The target was a bacterial protein containing a cold-shock domain (CSD), a small β-barrel fold known for binding single-stranded nucleic acids. Its site was an aromatic sheet face, bordered by polar residues and loops.

Target sequence: METGKVKFYNREKRYGFITGDNGTDYFFHESMLVDGQQVRDEDKVEFNATDGDRGKQATDISRID

The starting minibinder had 86 residues: GKSLVELLKEALKEVLENLGEKFDITLYLGDDILIVFITSKRLKVYFELYLDSDKESIEAPEKYYEKIEKAMKKFYKKIKKILKKQ

All structures and outcomes here were computed, and remain plausible predictions untested by experiment.

The target's F8, Y15, F17 and F27 formed the aromatic face. Around it lay K7, N10, D25, K56 and Q57 on strands, E12 and K13 on one loop, and G52 to G55 on another. The binder covered this site mainly with its own sheet. Every mutation below was made in the binder, on the best design so far.

The first candidate, Y28→L/L29→Q, came out behind the starting design in the prediction. On the binder's first strand, Y28 had rested against the target's F17 and F27 and hydrogen-bonded to Q57, while L29 had paired its backbone with R54. The candidate could not be placed reliably, so its contacts were unknown, though losing a ring beside the target's aromatics was a plausible cost.

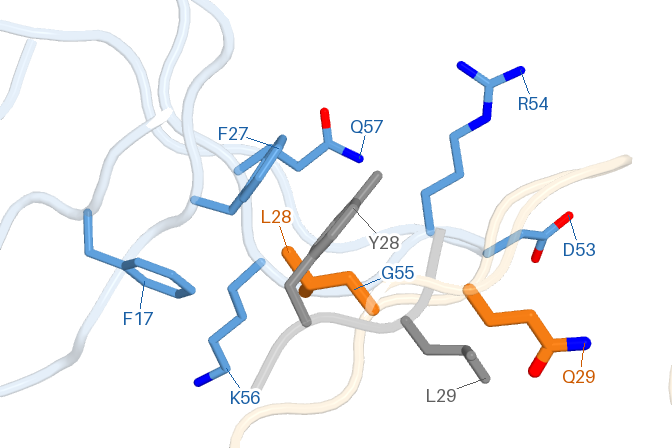
Y28→L/L29→Q near the target's F17, F27 and D53 to Q57, with old side chains gray, new ones orange and target residues blue. Each close-up shows one of several predicted models, with close polar atoms joined by dashes; some don't hold up in repeat predictions, and the text doesn't count them.

L29→M/D31→E/E48→I was disfavored by the calculation. The binder's loop residue D31 had only grazed the target's R54, but E48, on the third strand, had formed a salt bridge with K13 and a hydrogen bond with Y15. Isoleucine can make neither. That may have mattered more than the changes at 29 and 31, but no dependable binding geometry emerged to confirm it.

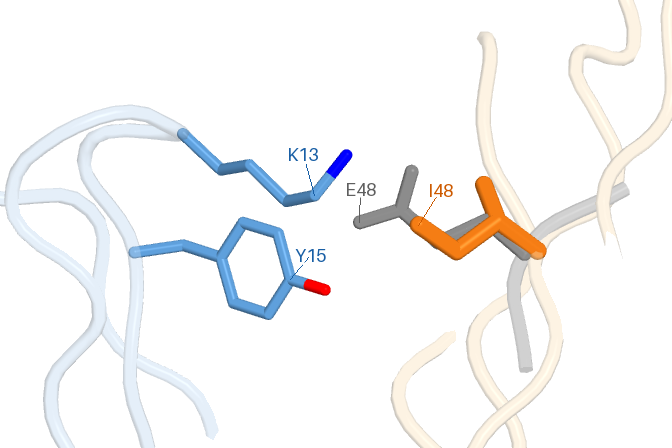
E48→I laid onto the earlier design's pose, beside the target's K13 and Y15.

With T26→S/L27→M, both on the first strand, the modelled interface improved greatly. Serine kept threonine's hydrogen bonds to the target's K7 and D25 and its packing against F17 and D25. Methionine brushed F17, where leucine had made no lasting contact. The clearer gains lay elsewhere: the binder's S3 met the target's D53, and V5 added a backbone hydrogen bond to D53 and contact with G55. The pair may have let the binder settle closer to that loop, and both mutations were carried forward.

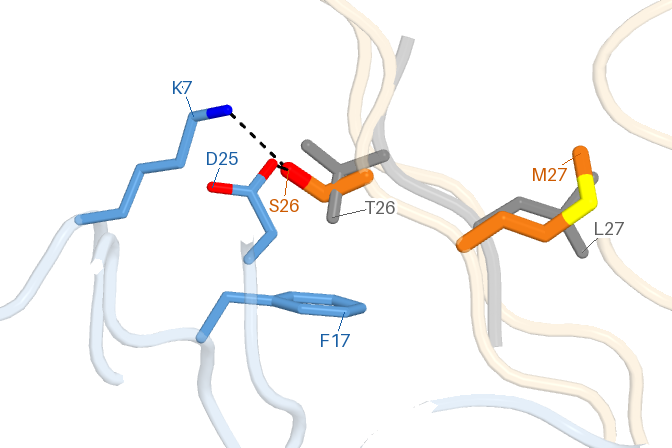
T26→S/L27→M with the target's K7, F17 and D25.

V5→I/L29→T/F37→I came out far behind. In the first helix, I5 still touched the target's R54 and G55 but lost the backbone bond to D53, and the binder's S3 also left D53. On the second strand, I37 kept the target's F8 and F17 but no longer reached K7. T29 preserved leucine's contacts, so the cost more likely arose at 5 or 37.

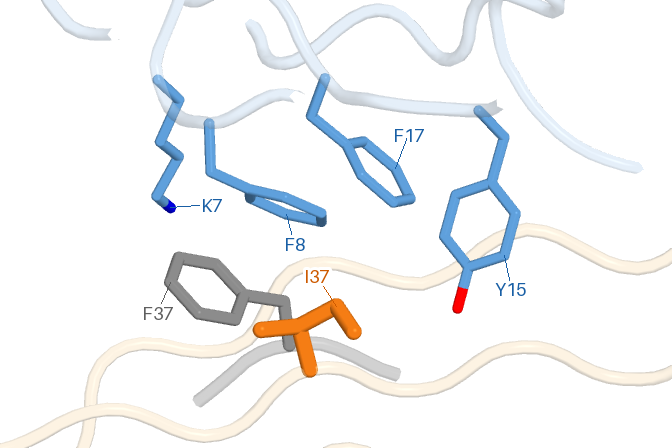
F37→I among the target's K7, F8, Y15 and F17.

S3→T/F37→Y left the prediction essentially unchanged and was not retained. Threonine, near the binder's N-terminus, lay against the target's D53 as serine had. Tyrosine covered K7, F8 and F17 just as phenylalanine had, its hydroxyl apparently tolerated without finding a partner.

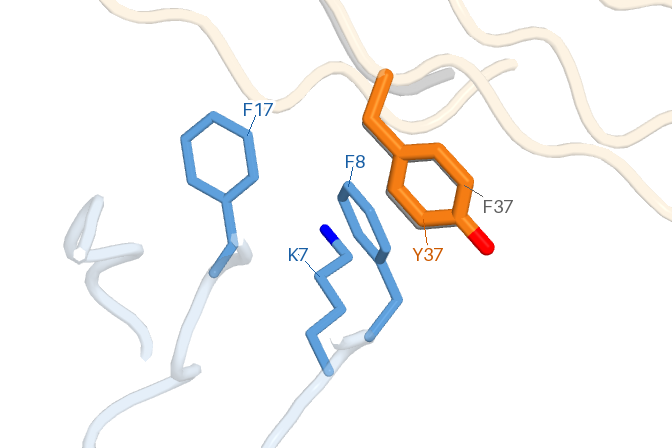
F37→Y beside the target's K7, F8 and F17.

The modelled interface deteriorated with L4→Y/D24→N/F37→L. L37 kept the ring's partners, but neutral N24, on the first strand, gave up the salt bridge to the target's K7. In the helix, Y4 lost leucine's backbone hydrogen bond to D53. The bonds from the binder's V5 to D53 and Y28 to Q57 also disappeared. New contacts from the binder's Y46 to the target's K13 and Y15 evidently did not compensate.

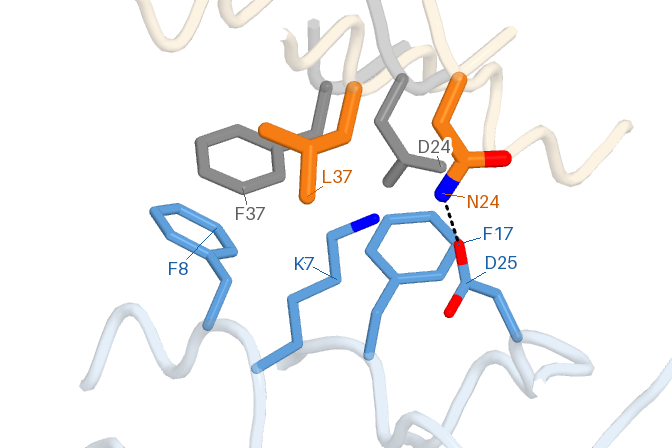
F37→L and D24→N with the target's K7, F8, F17 and D25.

The calculation strongly disfavored L4→F/V5→A/D31→N. Positions 4 and 5 both lost their backbone bonds to the target's D53, leaving F4 skimming R54 and A5 without a stable partner. The binder's S3 and Y28 lost contact with D53 and R54, respectively. N31 was as peripheral as D31 had been, so release of the helix tip from the target loop seemed the likelier cause.

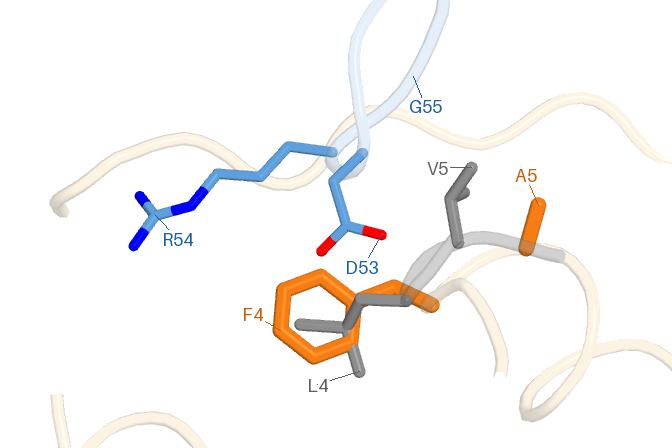
V5→A and L4→F beside the target's D53, R54 and G55.

Y28→F/G30→E/Y46→N came out far ahead and became the best design so far. F28 gave up the hydrogen bond to the target's Q57, but still packed against it, F17, F27 and R54, and now also reached G55 and K56. E30 lightly touched F27, and the backbone bond to R54 passed from position 30 to D31. On the third strand, N46 kept contact with the target's F8 and added hydrogen bonds to N10 and Y15, as suits a small amide that both donates and accepts. The binder's S57 and E59, on the fourth strand, gained hydrogen bonds to K13 and N10, respectively. Broader packing and the new polar network probably both helped, though the mutations were not tested separately.

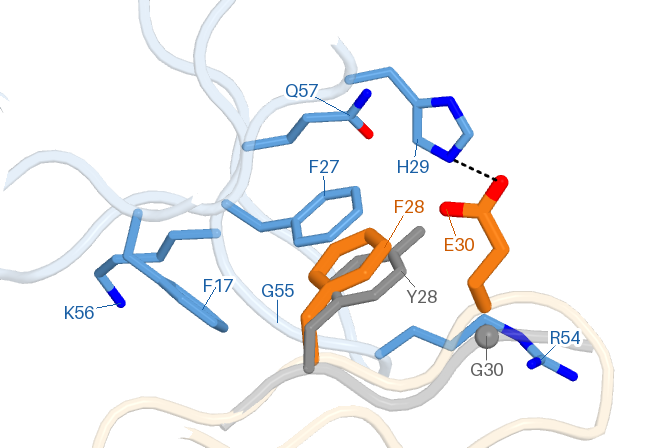
Y28→F and G30→E with the target's F17, F27, H29 and R54 to Q57.

D31→S/S57→A/E59→V fell behind in the prediction. Alanine and valine lack polar side-chain groups, and the fourth strand's hydrogen bonds to the target's K13 and N10 vanished. S31 also lost the backbone bond to R54. Removing E59 ended its proximity to the like-charged target residue E12, but any relief was apparently outweighed.

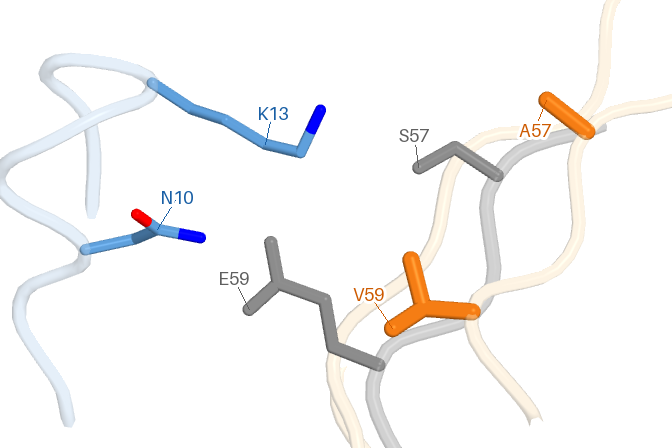
E59→V and S57→A near the target's N10 and K13.

With V5→S/I25→V/N46→P, the modelled interface deteriorated sharply. S5 retained only glancing contact with the target's D53 to G55, while position 25 remained marginal. Proline, which lacks a backbone NH and fits poorly within strands, lost all of asparagine's contacts with F8, N10 and Y15. The binder's E48 shifted toward F8 and N10 and lost its salt bridge to the target's K13, which the binder's Y50 now touched. Both flanks of the interface seemed to have suffered.

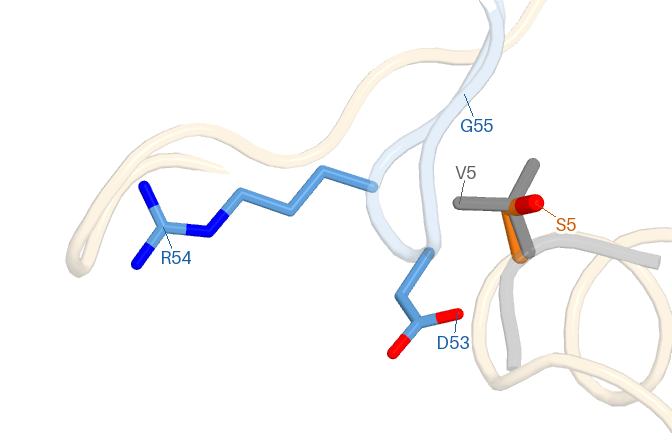
V5→S next to the target's D53, R54 and G55.

L7→K/D31→G/F37→Y was favored by the calculation, and all three mutations were carried forward. Position 7, in the first helix, stayed clear of the target. G31 kept the backbone bond to the target's R54, Y37 kept phenylalanine's partners, and the binder's L4 gained packing against D53. These contacts explained little. Since Y37 had been neutral alongside S3→T, glycine's flexibility in the loop or the added positive charge may have contributed.

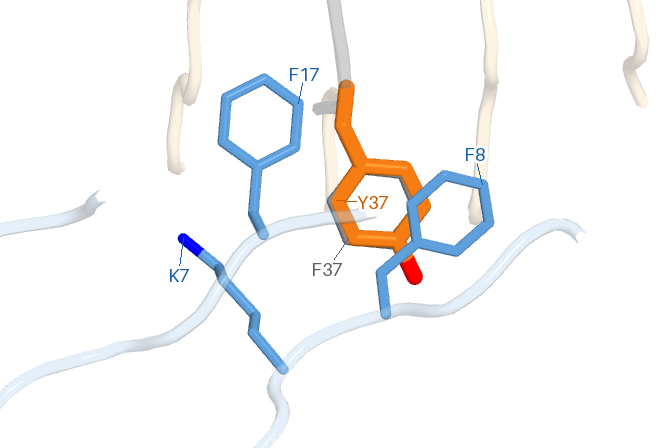
F37→Y against the target's K7, F8 and F17.

V5→A/S57→D/K78→E came out behind. A5 lost contact with the target's G55 but here kept both the backbone bond to D53 and the packing on R54. Position 78, in the second helix, engaged the target in neither form. D57 lost serine's hydrogen bond to the target's K13 despite its complementary charge, and the binder's E59 let go of N10. Detachment of the fourth strand was a plausible cause.

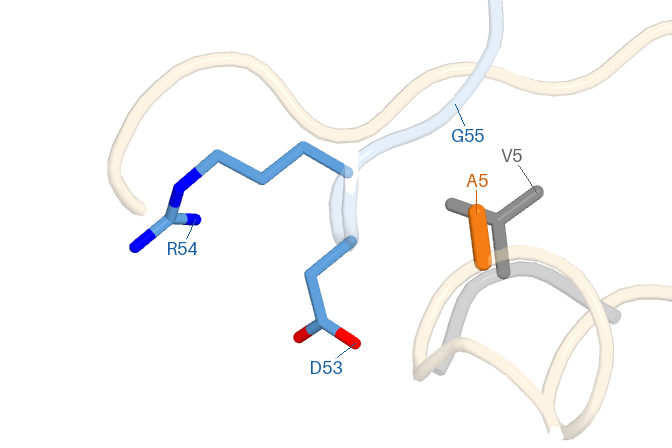
V5→A with the target's D53, R54 and G55.

The calculation showed no real preference for or against S3→T/V15→I/Y76→N, and the best design so far stood. T3 again substituted for serine against the target's D53, although the binder's L4 lost its packing there. The helical positions 15 and 76 had no persistent target contact before or after, consistent with the flat result.

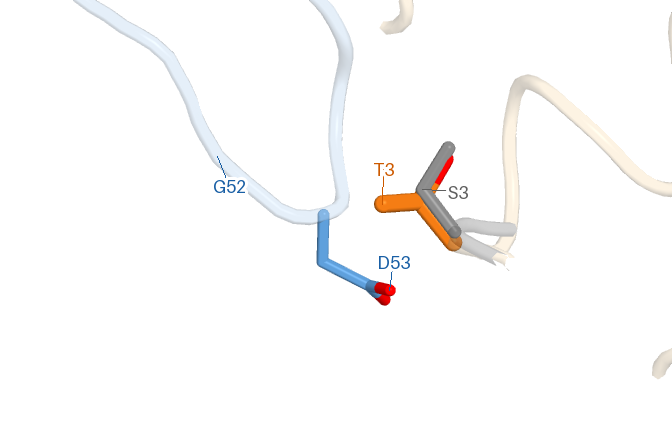
S3→T beside the target's G52 and D53.

V5→A/I33→V/T39→E also finished about level and was not adopted. On the second strand, position 33 remained out of contact and E39 only brushed the target's K7. A5 again gave up G55 while holding D53 and R54. Alanine therefore seemed tolerable when its backbone bond survived, which suggested that the accompanying mutations had contributed to the earlier setbacks with V5→A.

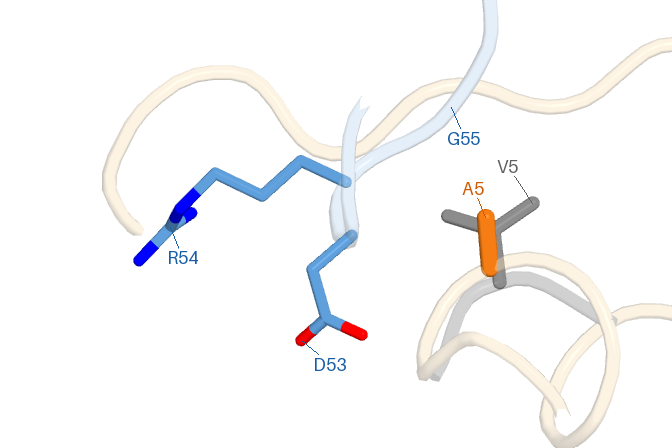
V5→A near the target's loop residues D53, R54 and G55.

V5→F/F28→E/E59→R was heavily disfavored. No trustworthy arrangement of the complex was found, so the reasons could only be inferred. Glutamate put a charge where F28 had nestled against the target's F17 and F27. Phenylalanine added bulk where V5 had fitted against D53 to G55, and arginine reversed the charge of a residue that had bonded to N10 and lain against K13.

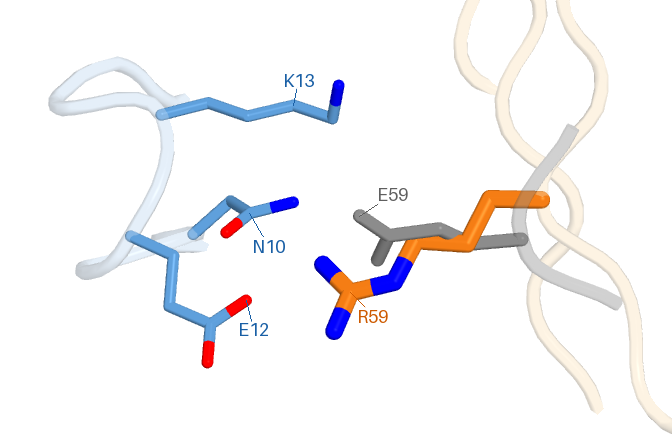
E59→R laid onto the earlier design's pose, with the target's N10, E12 and K13.

D24→N/L29→Y/E48→D made the modelled interface deteriorate. Y29 kept the backbone pairing with the target's R54, and the shorter D48 kept glutamate's interactions with K13 and Y15. N24 traded the salt bridge to the target's K7 for a hydrogen bond, and the binder's L4 lost a backbone bond and packing with D53. Both candidates containing N24 had fallen behind, hinting that the charge mattered, although both also weakened contact with D53.

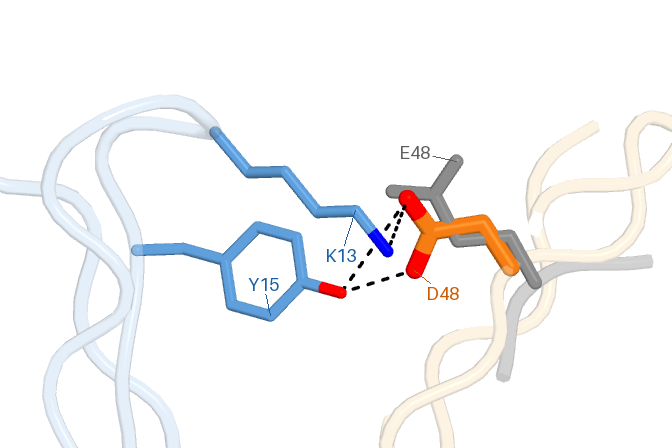
E48→D beside the target's K13 and Y15.

The best design overall combined L7→K/T26→S/L27→M/Y28→F/G30→E/D31→G/F37→Y/Y46→N. It came out far ahead of the start, with a confidently predicted interface.

Final sequence: GKSLVEKLKEALKEVLENLGEKFDISMFLEGDILIVYITSKRLKVNFELYLDSDKESIEAPEKYYEKIEKAMKKFYKKIKKILKKQ

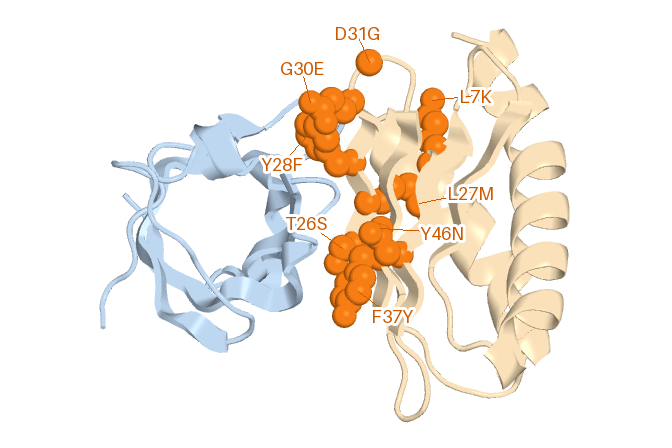
The whole final complex, with the target pale blue, the binder pale orange and side chains that differ from the start as orange spheres.

The predictions favored a binder that covered the target's aromatic face and fastened its edges with polar contacts. At the center, they favored phenylalanine at 28 over the target's F17 and F27, and phenylalanine or tyrosine at 37 over K7, F8 and F17. The binder's I35, never varied, lay across Y15, F17 and F27. The target's D53 and R54 were held largely through backbone bonds from binder positions 4, 5, 29 and 31, with leucine at 4, a compact valine or alanine at 5, and glycine at 31 fitting that arrangement.

At the polar edges, the favored pattern was an acid at 24 for the target's K7, a small hydroxyl residue at 26 for K7 and D25, asparagine at 46 for N10 and Y15, and an acid at 48 for K13 and Y15. The binder's S57 and E59 completed the network with K13 and N10. Judging from mutations tested only in combination, the predictions argued against bulky rings at 4 or 5, losing the ring at 28 or 37, proline at 46, and removing the charges or hydrogen-bonding groups at 24, 48, 57 and 59.